# Shaping a minibinder against a cyanobacterial universal stress protein

The starting design was a 69-residue minibinder that laid its strands across a universal stress protein from Cyanophyceae.

Target: MSRFLVSLVRSDQSEAVFTQALAISRQNQARLMLFHCLPVEERLDYFGEVYSEEFIQNSRALQDRVAEQRQTHQEWLAHYSQRAADVGVAAEWDLKVGGAGYTIREYARHWEANLVVIGRRGHSGLKELILGSASNHLLHHAPCSVLIAQATLPTSA

Starting binder: DDDRFKIIRKNPPVIRRLSDGDIVTVIKEEALDEDGDLKIIILIIDEDGKTLRLIYDEDGRLLEVDIYR

Predicted structure:
Amino acid sequence: MSRFLVSLVRSDQSEAVFTQALAISRQNQARLMLFHCLPVEERLDYFGEVYSEEFIQNSRALQDRVAEQRQTHQEWLAHYSQRAADVGVAAEWDLKVGGAGYTIREYARHWEANLVVIGRRGHSGLKELILGSASNHLLHHAPCSVLIAQATLPTSA
Amino acid sequence: DDDRFKIIRKNPPVIRRLSDGDIVTVIKEEALDEDGDLKIIILIIDEDGKTLRLIYDEDGRLLEVDIYR
């Protein structure tokens, strides 16, 4: 059974990414992993003093924020999971914290994804011609095929 | 249970009593990933066993955060 890792961000791209992944998965009877990556915070960079109270307390504060972010995102990701189930596609969801390109690549490898589906824009929201850092990193390092889904731009109005 | 890493060094656990009275155990590990690159893995474990895992590259940039219950 094929495994499609679908990288979602909370943006106007998420619908296009999801619907394209869903269409392909139905044709292939693939299962989905609906995946969201939260960015890392710079202030937890490693300085070699991992035993200090400052490092430990900053890390525990991060732990609390991650737990809160998982709870905040749970309904959003479960909504997509339910939509997949409604059309007969098995789906799970997960949320990780890390550098987006690195984290998607590592998750795809470990979960043995056959396809990664990502949006053209990353977290920064640059609109034109430039792949997000996650998409660009993934194209150079992917363990499997990558589909870059695009939001449809208005052609006229 | 994460098979992406080959642990090449594991420091003995260090127990810290924090100023708020909480007690944590800190474990530092050095590992090679599947590409042979060095990663630093930090585990911070509270009294209930809840574990925060931080994974850094060799330049000290945080790459991953995982929480286990």

Binder Leu18, Val24, Val26 and Ile44 gathered around Ile56 on a helical stretch of the target, while binder Asp20 and Asp22 formed salt bridges with nearby Arg60. Along another edge, binder Leu63 and Val65 made backbone hydrogen bonds with target Gly99 and Val97.

All structures and outcomes here were computed by a prediction model, and none was confirmed by experiment. Each design was compared with the best one so far, called the parent.

## The binder's strands

The first design changed binder Glu64, which only grazed target Val97, Gly98, Tyr102 and Glu106, to Tyr. Here's what that did in the prediction: it left affinity about the same. The ring settled against target Thr103, and binder Leu63 gained a backbone hydrogen bond to that residue, but neither seemed to add much. The parent stayed.

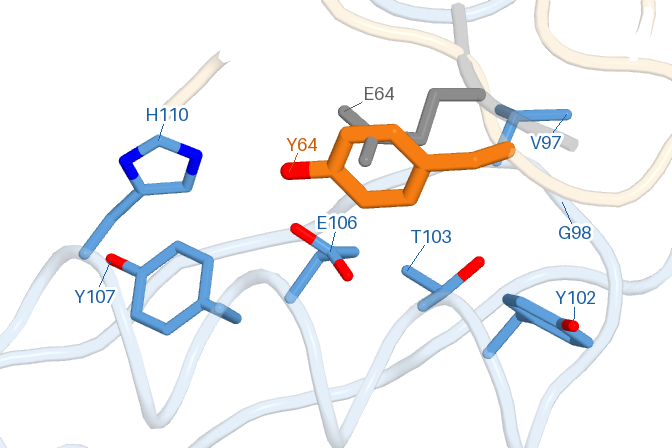
Glu64 to Tyr near target Tyr102, Thr103 and Glu106, with the old side chain gray, the new one orange and target residues blue. Throughout, dashed lines are the polar contacts of just the one model drawn; some don't hold up in repeat predictions, and the text doesn't count them.

Binder Leu52, resting against target Ser59 and Gln63, was changed to Val. From what the model said, this likely had little effect on binding, and it was not kept. The shorter side chain reached only Gln63, and binder Asp20 lost its salt bridge to target Arg60. Extra packing by neighboring binder residues may have compensated.

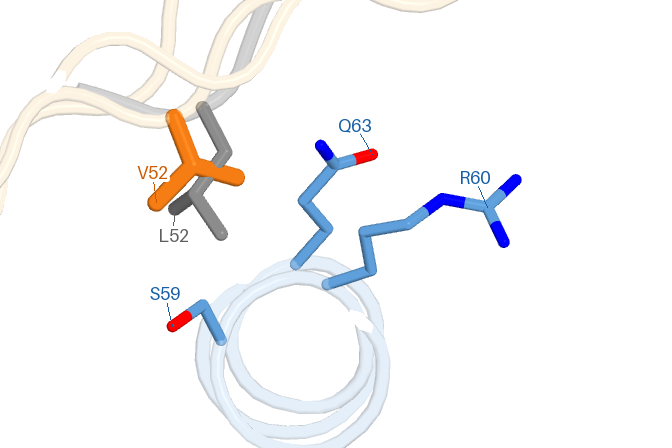
Leu52 to Val, with target Ser59, Arg60 and Gln63.

Next came Arg16 to Trp. The binder's arginine had hydrogen-bonded to the backbone of target Tyr51 and leaned on Ile56. Basically, the change pushed predicted binding downward, so it was dropped. Trp spread over target Tyr51, Ser52, Glu53 and Ile56 but lost the hydrogen bond, suggesting that a well-placed donor mattered more here than a broad surface.

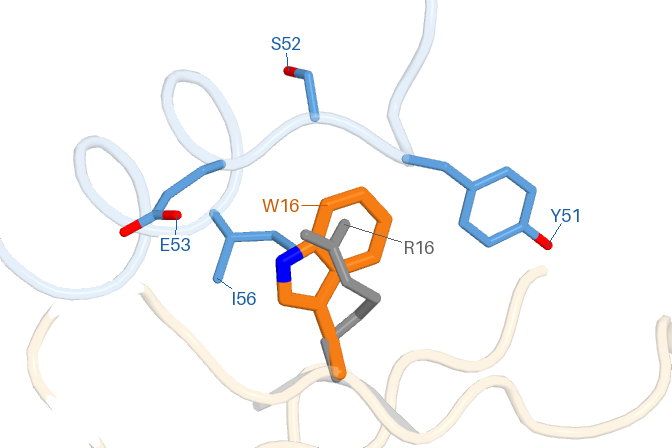
Arg16 to Trp, with target Tyr51, Ser52, Glu53 and Ile56.

Binder Leu54, which lay against target Phe55, was changed to Lys. In the computed run, this appeared to boost binding, and the design became the parent. Lys54 formed a salt bridge with target Glu42 and a hydrogen bond with Ser59. Binder Tyr56 also bonded to Glu42, giving up its hydrogen bond to the target's Leu44 backbone. Lysine probably suited the spot because its long carbon chain could lie in the interface while its charged tip reached polar partners.

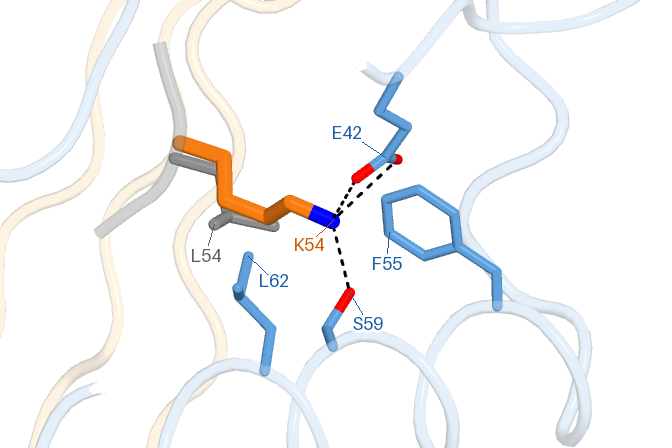
Leu54 to Lys, with target Glu42, Phe55 and Ser59.

On this new parent, binder Leu52, still against target Ser59 and Gln63, was changed to Ile. Following the change, predicted binding was essentially unaltered, and Leu stayed. Ile held both contacts and added target Arg60. With Leu, Val and Ile performing alike, the exact shape of this aliphatic side chain seemed unimportant.

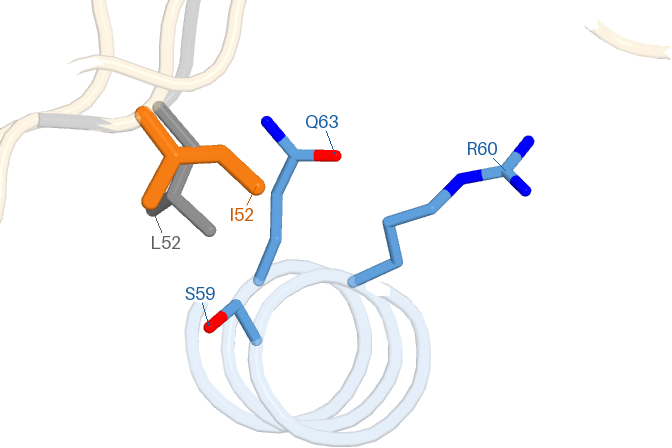
Leu52 to Ile, with target Ser59, Arg60 and Gln63.

## The binder's loops

Binder Arg61, in only glancing contact with target Glu42 and Arg43, was changed to Trp. Here's what the model made of it: affinity stayed roughly level. The larger ring packed against both target residues, but covering these charged side chains apparently earned little, and the change was set aside.

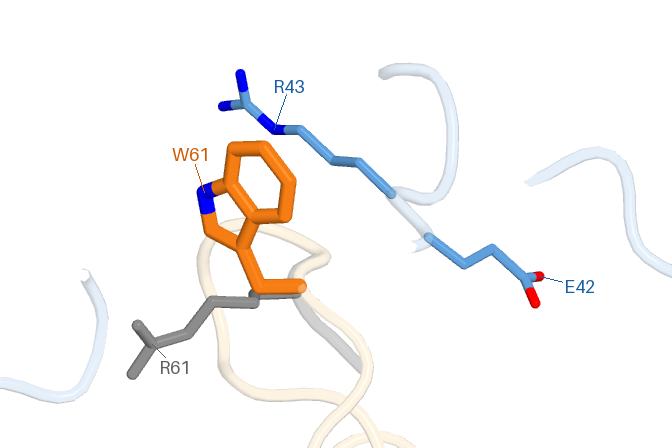
Arg61 to Trp, with target Glu42 and Arg43.

Asp20 to Asn altered a binder residue that had formed a salt bridge with target Arg60. According to the model, this likely made little difference to binding, so the parent remained. The neutral amide only brushed target Gln57 and Arg60. The bridge may have been dispensable because binder Asp22 offered Arg60 another negative charge.

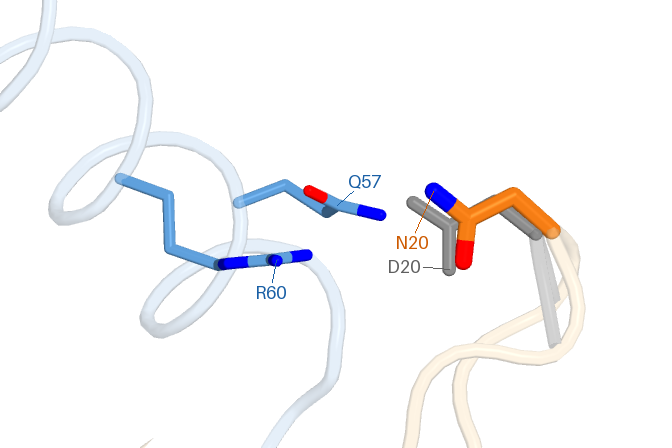
Asp20 to Asn, with target Gln57 and Arg60.

Binder Glu58, which had no lasting contact with the target, was changed to Lys. Basically, reversing the charge moved predicted binding nowhere, and Glu was retained. Lys found no steady partner either, so the position was probably too far away to matter.

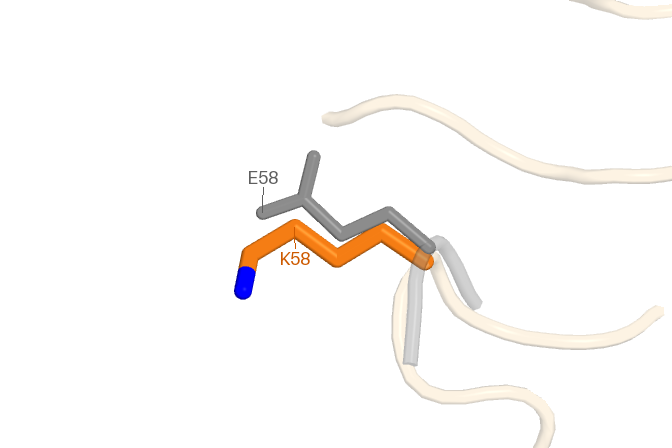
Glu58 to Lys, with no target residue close enough to draw.

Binder Asn11, hydrogen-bonded to target Tyr51, was changed to Asp. Per the predictions, this appeared to strengthen binding, and the design took over as parent. The local contacts did not explain it, since Asp11 hardly reached Tyr51. Elsewhere, binder Lys28 left target Val50 and joined binder Ile40 against target Phe47, while binder Asp35 gained a salt bridge with target Arg105. The benefit may have come from this wider resettling.

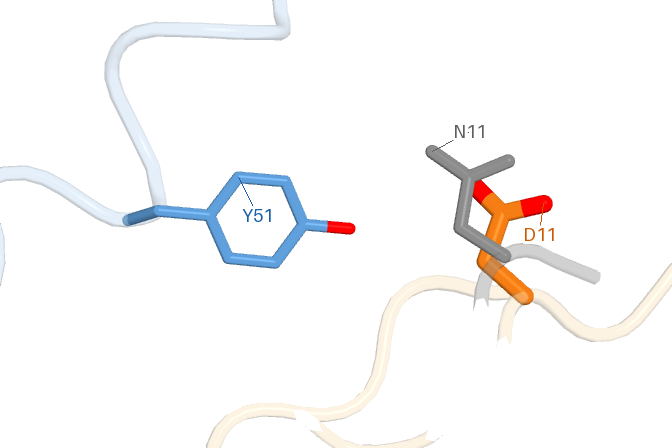
Asn11 to Asp, with target Tyr51.

## Around target Phe47 and Gln63

Binder Lys28, now lying against target Phe47, was changed to Phe. Following this change, predicted binding was sharply reduced, and the design was discarded. The binder shifted its pose, leaving Phe28 without a stable target contact. Binder Asp35 lost its salt bridges to target Arg105 and Arg109, and binder Ile42 came away from target Phe55. Pairing aromatic rings can look attractive, but a rigid ring may not have fitted where flexible lysine did.

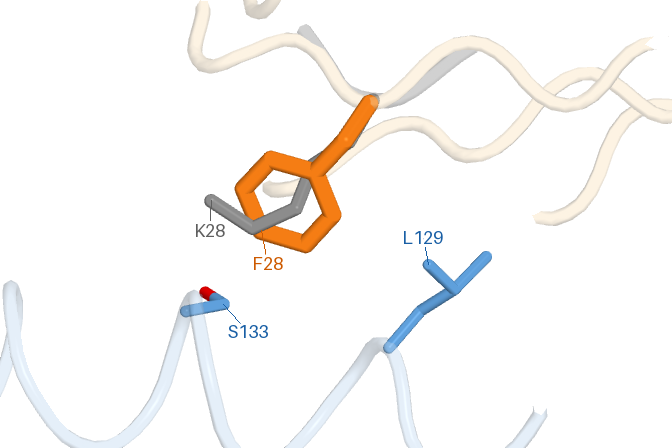
Lys28 to Phe, with the old binder laid onto the new pose and target Leu129 and Ser133 drawn.

Binder Ile67, which sat against target Gln63 and Val66, was changed to Phe. Here's what that did to modelled affinity: very little. The ring touched the same target residues, suggesting that there was room for bulk but no reward for it. Ile stayed.

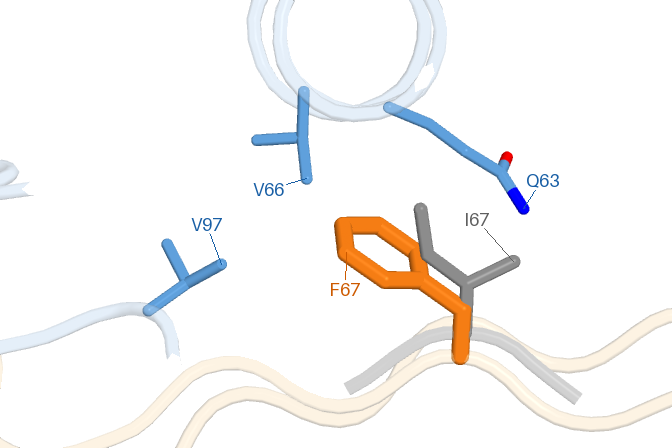
Ile67 to Phe, with target Gln63, Val66 and Val97.

## Near target Glu42 and along the final strand

Arg61 to Trp was tried again, now on the parent carrying Asp11, where the binder's arginine still only skimmed target Glu42 and Arg43. From what the model said, it likely diminished binding this time, and it was dropped. Trp again packed on both residues, but binder Lys28 and Ile40 lost target Phe47, and binder Lys54 lost target Phe55. The ring helped in neither setting, and here it may have disturbed packing that the newer parent relied on.

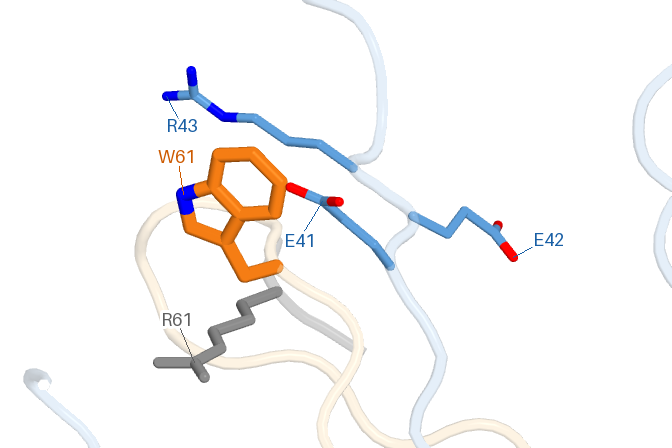
Arg61 to Trp, with target Glu41, Glu42 and Arg43.

Binder Lys54 was then changed back to Leu. The lysine had been salt-bridged to target Glu42, hydrogen-bonded to Ser59 and packed against Phe55. Basically, the reversal sent predicted binding down, so Lys stayed. Leu kept only Phe55, and binder Tyr56 lost its hydrogen bond to Glu42. Seeing the same preference in both directions supported the idea that this polar network mattered.

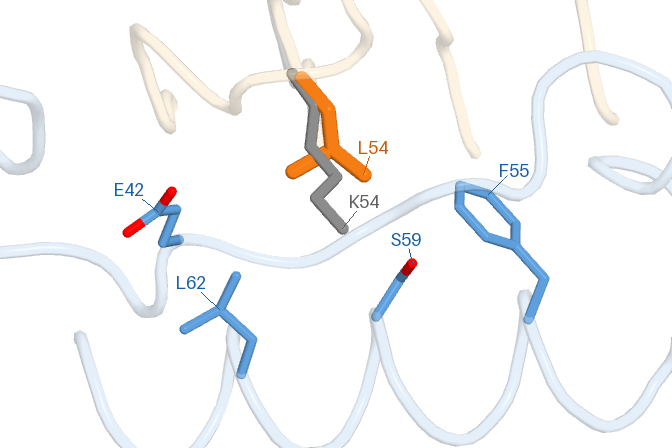
Lys54 to Leu, with target Glu42, Phe55 and Ser59.

Ile67 to Val shortened the binder side chain lying on target Gln63 and Val66. In the computed run, it appeared to be neutral for binding and was not adopted. Val lost touch with Val66, while binder Glu64 gained a hydrogen bond to target Tyr102. Position 67 thus seemed to tolerate both smaller and larger hydrophobic residues.

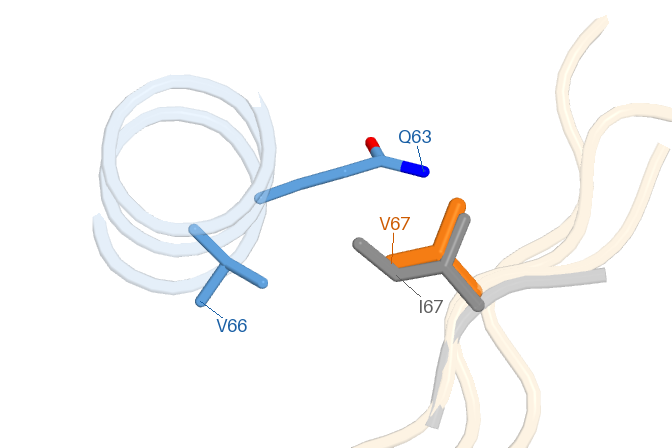
Ile67 to Val, with target Gln63 and Val66.

Binder Leu62 was changed to Phe. It had nestled against target Val40 and Glu42, with a backbone hydrogen bond to the latter. After the change, modelled binding was reduced, and the parent stood. Phe kept those contacts and also reached Gly98 and the target's own Leu62. However, binder Lys28 and Ile40 lost target Phe47, and binder Ile44 lost target Phe55. The added bulk probably unsettled more valuable packing than it supplied.

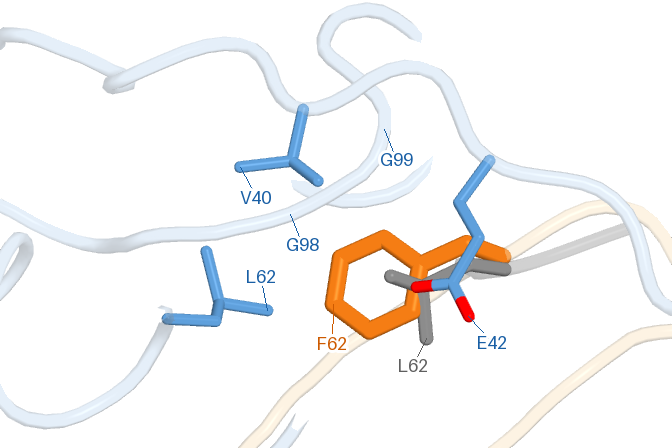
Binder Leu62 to Phe, with target Val40, Glu42, Leu62 and Gly98.

## Beside target Tyr51

Binder Arg16, still bonded to the backbone of target Tyr51 and resting on Ile56, was changed to Gln. Here's what the prediction showed: affinity held about steady, so Arg remained. Gln preserved both contacts. Taken with the Trp result, this suggested that the hydrogen bond mattered more than the positive charge.

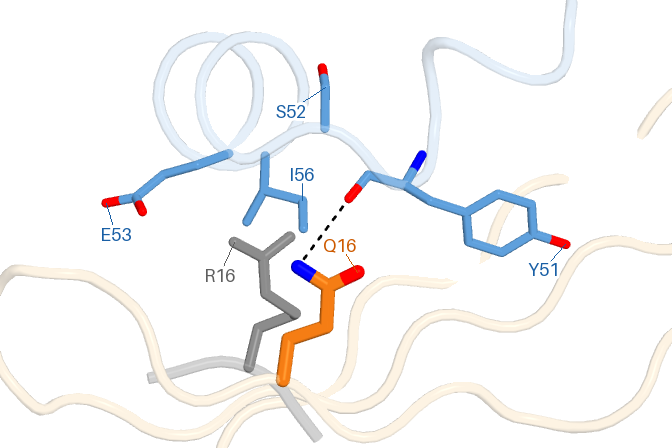
Arg16 to Gln, with target Tyr51, Ser52, Glu53 and Ile56.

## What the target wants

The best design overall carried two changes, Leu54 to Lys and Asn11 to Asp. It was predicted to bind far better than the start, with a confidently modelled interface.

Final binder: DDDRFKIIRKDPPVIRRLSDGDIVTVIKEEALDEDGDLKIIILIIDEDGKTLRKIYDEDGRLLEVDIYR

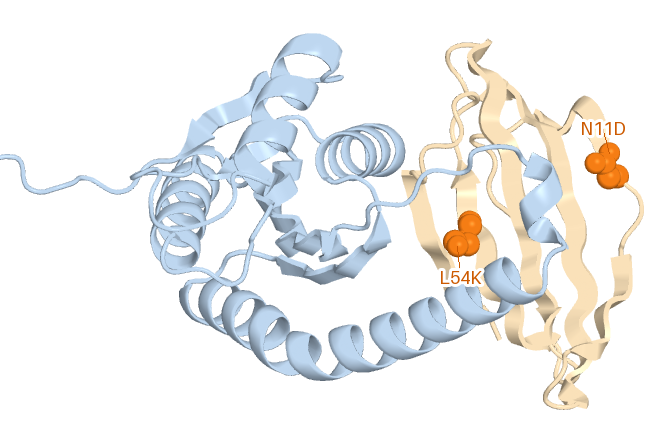
The final complex, with the target pale blue, the binder pale orange and the side chains that differ from the start as orange spheres.

The predictions favor a hydrophobic core with well-placed polar contacts around it. In the final model, aliphatic side chains at binder positions 18, 24, 26, 40, 42 and 44 covered target Phe47, Val50, Tyr51, Phe55 and Ile56. Binder Leu62, Leu63 and Val65 supplied backbone hydrogen bonds, and Asp22, Glu34 and Asp35 met target arginines. Of these, only Leu62 was varied, so the other roles rest on the structure alone.

Among the tested binder positions, the predictions favor Lys at 54 to reach target Glu42 and Ser59, and a flexible donor such as Arg or Gln at 16 for the target's Tyr51 backbone. They also favor Asp at 11, perhaps indirectly, and keeping Lys28 against target Phe47 and Leu62 against target Val40. Positions 20, 52, 58, 64 and 67 tolerated the replacements tried.

The predictions argue against large aromatic rings at binder positions 16, 61, 62 and especially 28. Even where such a ring added contacts of its own, it could cost a hydrogen bond or the packing on target Phe47 and Phe55.